The target is an SCP2 domain-containing protein from Bacillota.

Target sequence: MRRLKALGVRVLLWFLGRGACACARLDSRVAAEVAGWAEGQRLCLRIGSAGPAMALAKEGGRLRFLGLRTVPEADLVIHFKHLEGALPVFLGQQSIAGAYAQRRMTLRGDLTFAMSVVRVLLITEAYLFPGIITRRIMQRVPRREVSMGRVYLRTLLPT

Starting minibinder sequence: SKIGAIIAKNALKLALMLVSVKDKEEKKITEKAIKKAEKKEKASDAIEVAIDNLEYLVKYYKKKGDKELEAYLKIILNMVKEVLKELQ

Here is the predicted structure of the unmutated complex.
Amino acid sequence: MRRLKALGVRVLLWFLGRGACACARLDSRVAAEVAGWAEGQRLCLRIGSAGPAMALAKEGGRLRFLGLRTVPEADLVIHFKHLEGALPVFLGQQSIAGAYAQRRMTLRGDLTFAMSVVRVLLITEAYLFPGIITRRIMQRVPRREVSMGRVYLRTLLPT
Amino acid sequence: SKIGAIIAKNALKLALMLVSVKDKEEKKITEKAIKKAEKKEKASDAIEVAIDNLEYLVKYYKKKGDKELEAYLKIILNMVKEVLKELQ
């Protein structure tokens, strides 16, 4: 069932990428992080050598979802070694910060940009997962400034 | 409304991505749900079409014992349910 796992992760990466864009509109901390990025900065999250991926960029002062793909010349690459190592993160069983600390993934790119992106993704995860789950996997769960439903609503709308 | 149809359509397209590799009939049912949601005047009604279809799919794959697909579809379902709560 490796093909189904890859499709499942594509769905979860869609949520994560679109959710981050929604949080950039709705959460002041995410907005502040993106405001500090250089225009045109790109990041890519990818799994394995040819597995699922998603990409984001700062374009027009906003965070834009580039799709479920890799992009050339990304300023940051977040790389999970294996699909099976990535699934717990995307199923809400482990935080992105926890996965980095446990060496389930690597970061390639400018460290300041990487840490800003990690903070954005951590806040996004806090919106996307139920509070009972986030309290189990995050020692310091970011406070939601707006409802989970508002983030989901924006996630499902055009960017 | 257009906003409700967009919400329902995007949620159902995620489900469509998953079921299309497994079952042609469930693909067709989901495609019909997208068209049905597009016809609804109220956003909540369009979203309820998406919820109804997602609940059917979750039940279908639970009965088939496909735990992995059931889990992915439940994530989509829970997201859409939270959106409906926000609109009410």

Every structure and every verdict on binding here comes from computation rather than experiment.

With K22W installed, the variant is predicted to be an inferior binder. Neither lysine nor tryptophan holds a steady target contact from this position in the binder's first helix. Elsewhere, binder M17 gains target R10, while binder V21 loses target L7 and binder I76 loses target V11 and F15. The bulky ring may unsettle the packing indirectly. The starting design remains the running best.

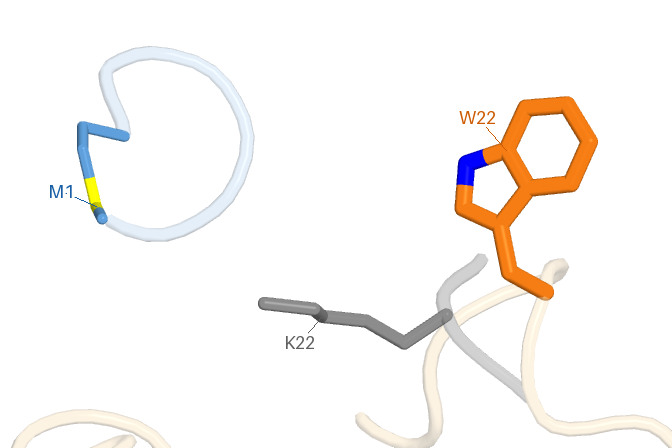
The K22W swap near target M1, with the old side chain in gray, the new one in orange and target residues in blue. Throughout, dashed lines are the polar contacts of just the one model drawn; the text goes by what most predictions agree on, which may be fewer bonds.

After E68Y and M79L, both in the fourth helix, the binder is expected to bind far more loosely. Binder E68 lies against target L4 and K5, and binder M79 nestles among target F15, Y152 and L156. The variant cannot be placed reliably on the target, so its contacts are unknown and neither swap can be singled out. Both are dropped.

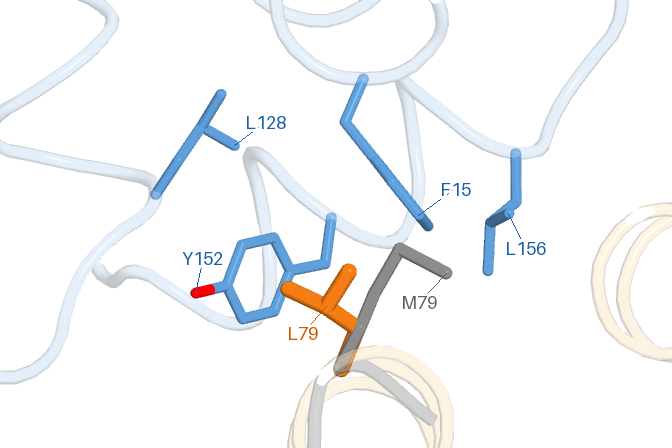
The M79L swap with target F15, L128, Y152 and L156.

Predicted affinity following Y72L and E86S turns out far lower. In the running best, the ring of binder Y72 meets target L4, G8 and L91, while binder E86 hydrogen-bonds to target S147 and rests against G149 and R150. Shortening both side chains plausibly weakens separate footholds along the fourth helix, but the variant's placement is too uncertain to tell. Neither swap is kept.

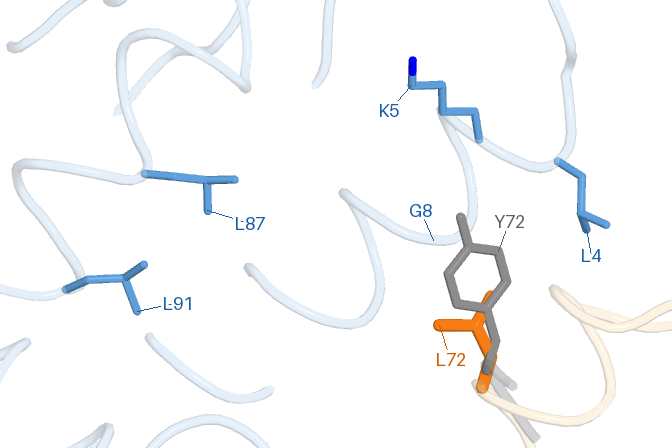
The Y72L swap with target L4, K5, G8, L87 and L91.

With I7V and L14F installed in the first helix, the variant is predicted to be a superior binder. The smaller valine keeps target L156 but gives up L153 and L157. The phenylalanine retains target W14 and F15 and adds V11. In the fourth helix, binder Y72 gains target L87 and binder I75 trades target F15 for L91, while some other hydrophobic contacts lapse. The fit may be better overall, though the credit cannot be divided between the swaps. This variant becomes the running best.

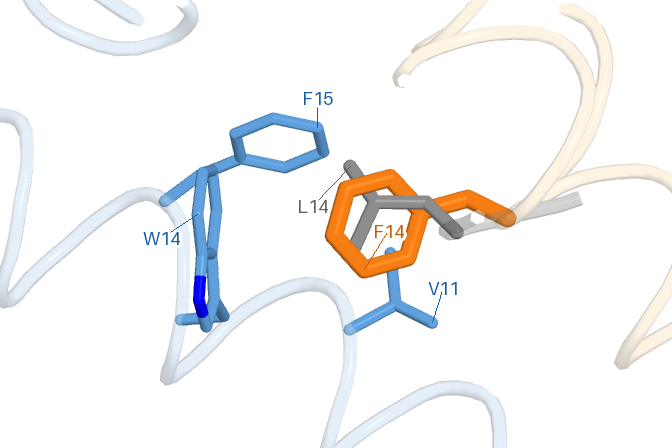
The L14F swap with target V11, W14 and F15.

After I75M, the binder is expected to bind about as before. Isoleucine at this fourth-helix position touches target L12 and L91, whereas methionine touches L12 and F129. Binder M79 also loses target L156. Trading one greasy neighbor for another seems to bring no net benefit, and the running best keeps I75.

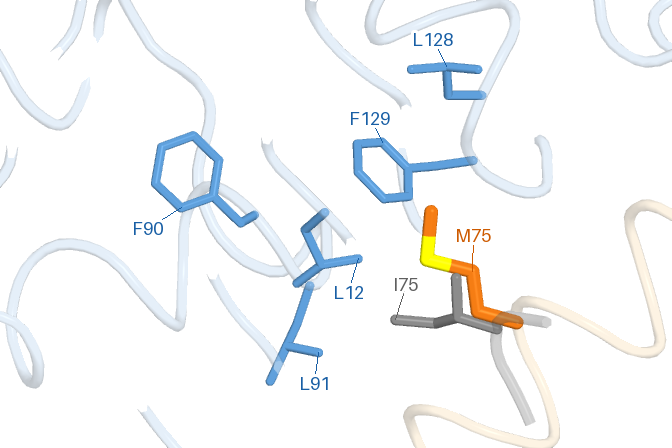
The I75M swap with target L12, F90, L91, L128 and F129.

Modelled affinity following I6V and E68R turns out far lower. Valine, near the start of the first helix, holds target L157 but no longer reaches P158. In the running best, binder E68 forms a salt bridge with target K5, whereas arginine brings a like charge toward that lysine and touches only target L4. Binder Y72 also loses target L87 and L91, and binder I75 loses target L12. Charge reversal is a reasonable suspect, but the valine may contribute. Both swaps are discarded.

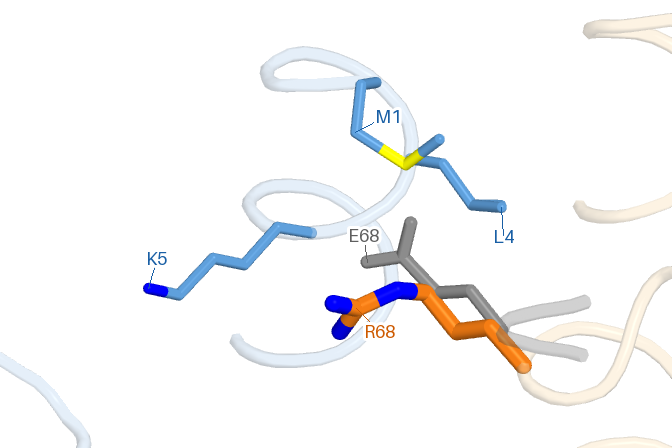
The E68R swap with target M1, L4 and K5.

With L18W installed, the variant is predicted to be a weaker binder. The leucine in the first helix touches target L7, and tryptophan spreads to L4 and V11 as well. However, binder E68 loses its packing against target L4 and K5, and binder L69 also parts from L4. The large ring appears to gain its contacts at the fourth helix's expense, so L18 stays in the binder.

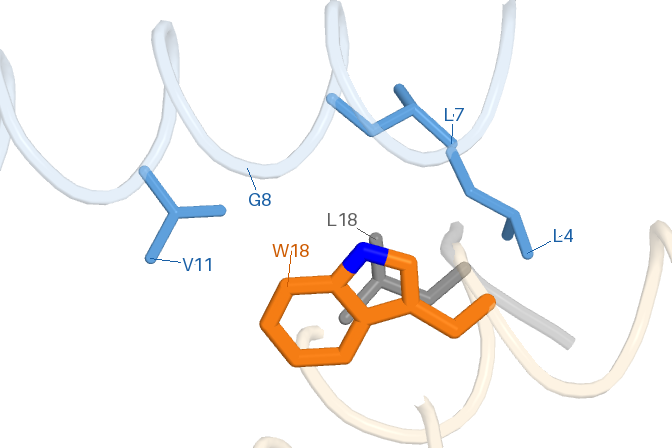
The L18W swap with target L4, L7, G8 and V11.

After L69Y and Y72L, the binder is expected to bind much more loosely. Binder L69 sits against target L4, and binder Y72 spans target L4, G8, L87 and L91. Moving the aromatic ring one helical turn earlier evidently fails to preserve this arrangement in the prediction, which yields no trustworthy complex from which to read new contacts. The running best is unchanged.

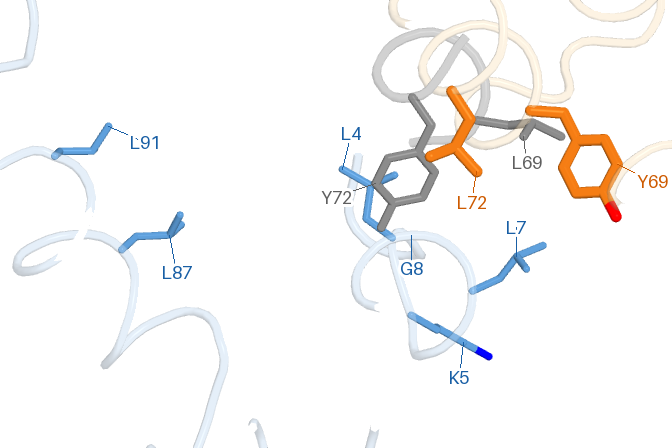
The L69Y and Y72L swaps with target L4, K5, L7, G8, L87 and L91.

Predicted affinity following F14P turns out higher. Proline touches the same target residues as phenylalanine, V11, W14 and F15, so an aromatic ring is not required here. Binder V7, N10 and V21 gain packing against target L157, L156 and L7 respectively, while binder I75 loses target L91 and binder E82 loses target M148. Proline lacks a backbone amide hydrogen and often bends a helix, which might let the first helix settle closer, although the contacts do not establish this. The variant becomes the running best.

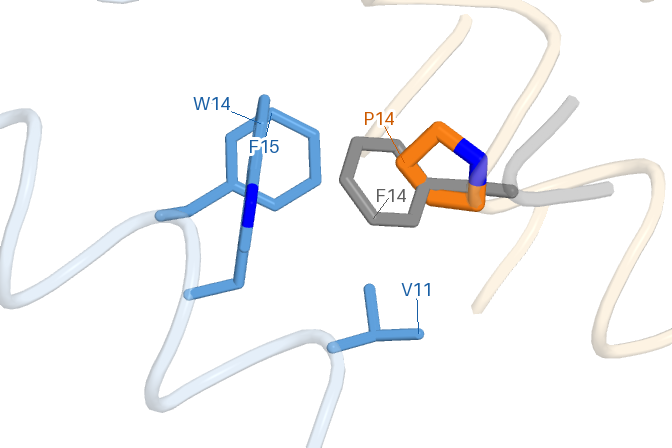
The F14P swap with target V11, W14 and F15.

With K40A installed, the variant is predicted to be an equivalent binder. The position lies in a binder loop, where neither side chain makes a lasting contact with the target. The lysine's charge appears to matter little, and the swap is not carried forward.

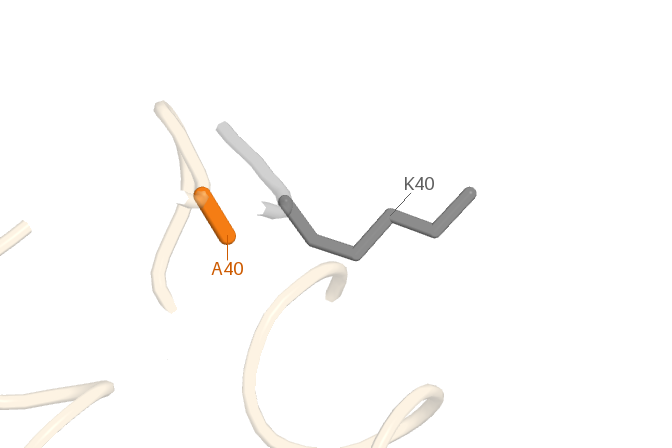
The K40A swap, with no target residue close enough to be drawn.

After N53V and A71F, the binder is expected to bind more tightly. Position 53, in the third helix, has no steady target contact before or after. Alanine at position 71 has none either, but phenylalanine reaches from the fourth helix to target L91 and I132. Binder A11 also gains target L156 and binder M79 gains target F129, while binder E68 loses its packing against target K5. The added hydrophobic coverage is the more visible explanation, yet the valine could help through the binder's own fold. Both swaps enter the running best.

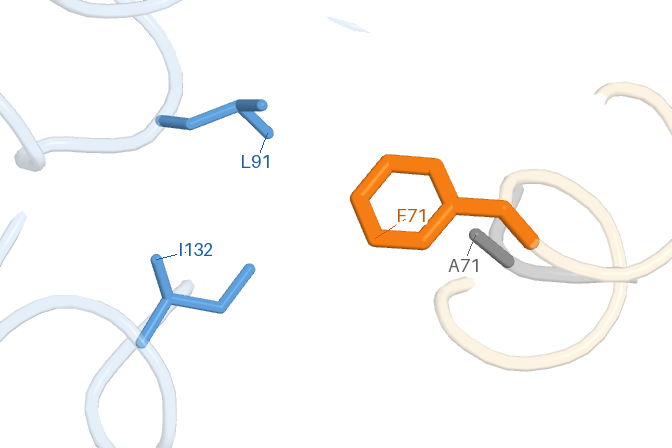
The A71F swap with target L91 and I132.

Computed affinity following I6T and V21A turns out lower. The new first-helix residues keep their partners, target P158 for threonine and L7 for alanine, but each offers less nonpolar surface. Elsewhere, binder N10, F71 and M79 lose target W14, L91 and F129 respectively. Thinner packing at either end of the helix could be responsible, and both swaps are set aside.

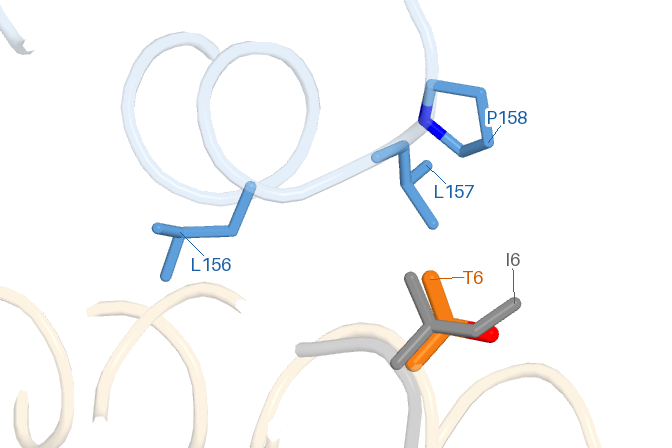
The I6T swap with target L156, L157 and P158.

With E86K installed, the variant is predicted to be a far inferior binder. Glutamate hydrogen-bonds to target S147 and lies against G149 and R150, whereas lysine retains only G149. Binder M79 also loses target F129. Lysine cannot accept a hydrogen bond as a carboxylate does, and its positive charge probably sits poorly beside the target's arginine. The running best keeps E86.

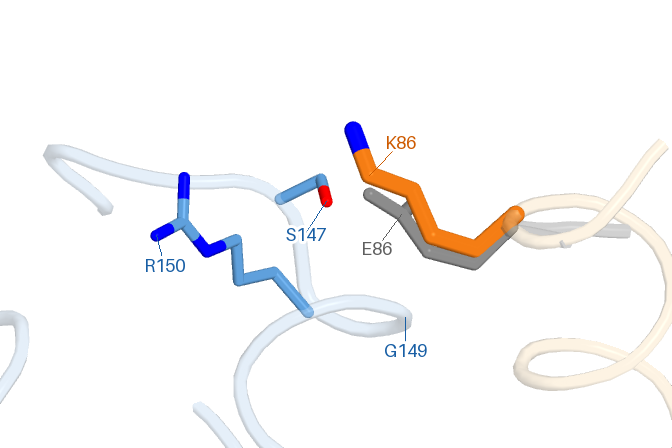
The E86K swap with target S147, G149 and R150.

After Y72L alone, the binder is expected to bind more loosely. In the current running best, the tyrosine touches target G8 and L12, and leucine does the same. The losses appear elsewhere, as binder N10 leaves target W14 and binder E68 leaves target L4. A broad ring may fill the space over the target's glycine better than leucine can, a reading consistent with the earlier pairs containing this swap. Tyrosine stays.

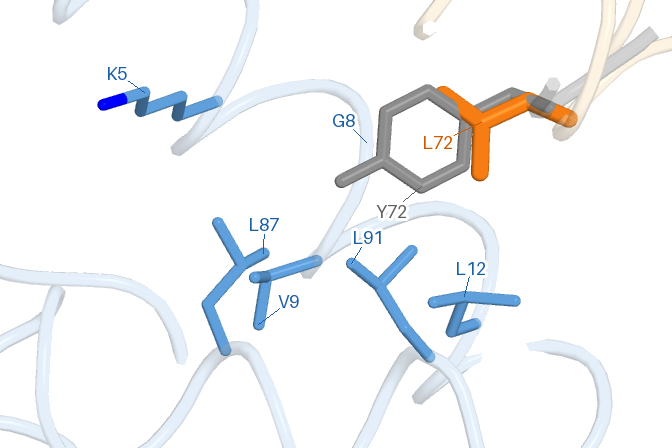
The Y72L swap with target K5, G8, V9, L12, L87 and L91.

Predicted affinity following N10Q and E68K turns out far lower. Glutamine preserves the asparagine's hydrogen bond from the first helix to the backbone of target L156, but loses target W14, as does binder P14. Lysine gives up the glutamate's contact with target L4 and finds no steady partner. New contacts from binder M79 to target L156 and from binder E82 to target M148 do not compensate. Repulsion from target K5 would fit the arginine result at position 68, though the longer amide may also be at fault. Neither swap is retained.

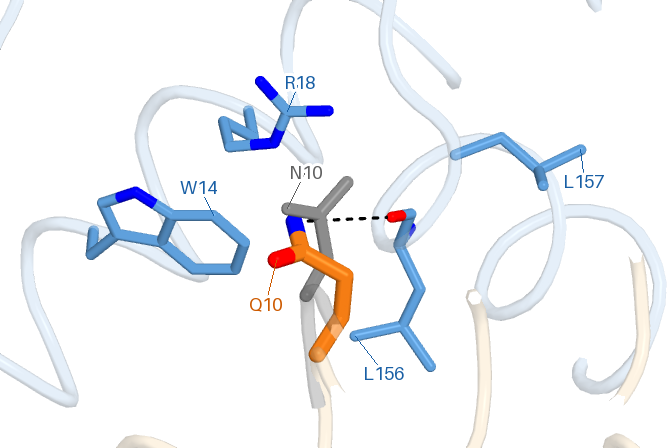
The N10Q swap with target W14, R18, L156 and L157.

With I6V and V83M installed, the variant is predicted to be a much poorer binder. Valine still touches target P158. Methionine, in the fourth helix, keeps target Y152 and L153 and adds L156, and binder V7, E86 and L87 all gain target L153. Meanwhile, binder A11 loses target L156, and binder N10 and P14 lose target W14. The longer methionine may crowd the first helix out of position, but I6V also appears in an earlier unfavorable pair, so the cause remains open. Both swaps are dropped.

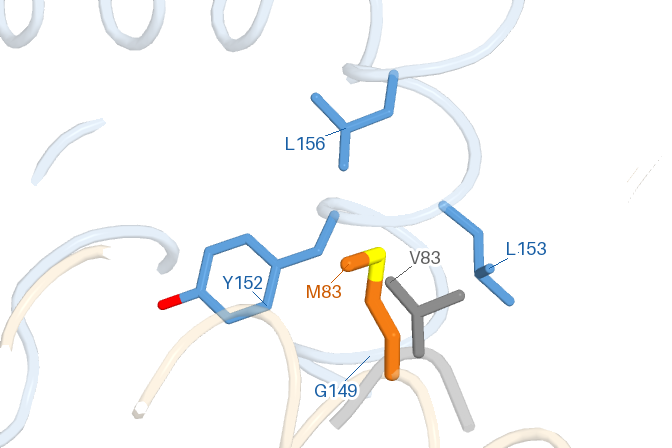
The V83M swap with target G149, Y152, L153 and L156.

The best design overall carries I7V, L14P, N53V and A71F relative to the start. It is predicted to bind far better than the starting design, and its interface is modelled with confidence.

Final sequence: SKIGAIVAKNALKPALMLVSVKDKEEKKITEKAIKKAEKKEKASDAIEVAIDVLEYLVKYYKKKGDKELEFYLKIILNMVKEVLKELQ

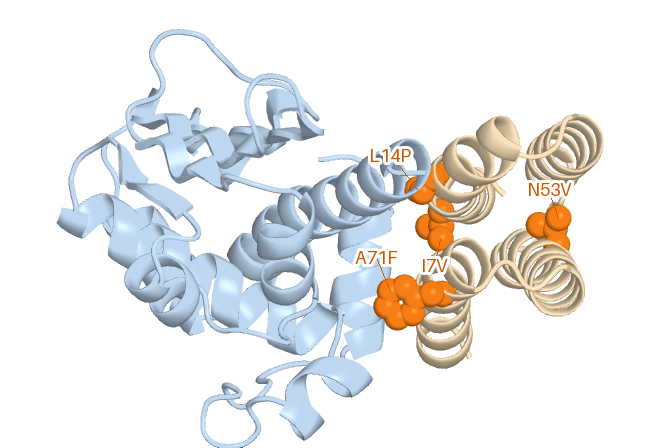
The final complex, with the target in pale blue, the binder in pale orange and side chains that differ from the start as orange spheres.

For this target, the predictions favor a largely hydrophobic face built from the binder's first and fourth helices. On the first helix, they favor binder I6 and V7 against target L156 to P158, with binder N10 hydrogen-bonding to the backbone of target L156. At binder position 14, facing target V11, W14 and F15, proline is preferred to phenylalanine. Modest aliphatic side chains suit binder positions 18 and 21 beside target L7.

On the fourth helix, the favored design has aromatic rings at binder position 71, against target L91 and I132, and at 72, over target G8 and L12. Binder position 75 accepts isoleucine or methionine, while binder I76, M79 and V83 together cover target F15, L128, F129, Y152 and L153. Glutamates flank this stretch, with binder E86 beside target S147 and R150, and binder E68 near target L4 and K5.

The predictions disfavor lysine at binder position 86, leucine at 72 and tryptophan at 18 or 22, each tested alone. On the weaker evidence of paired swaps, they also discourage a positive charge at binder position 68 and a smaller side chain at 6. Added bulk is best avoided wherever it pulls neighboring binder residues off the target.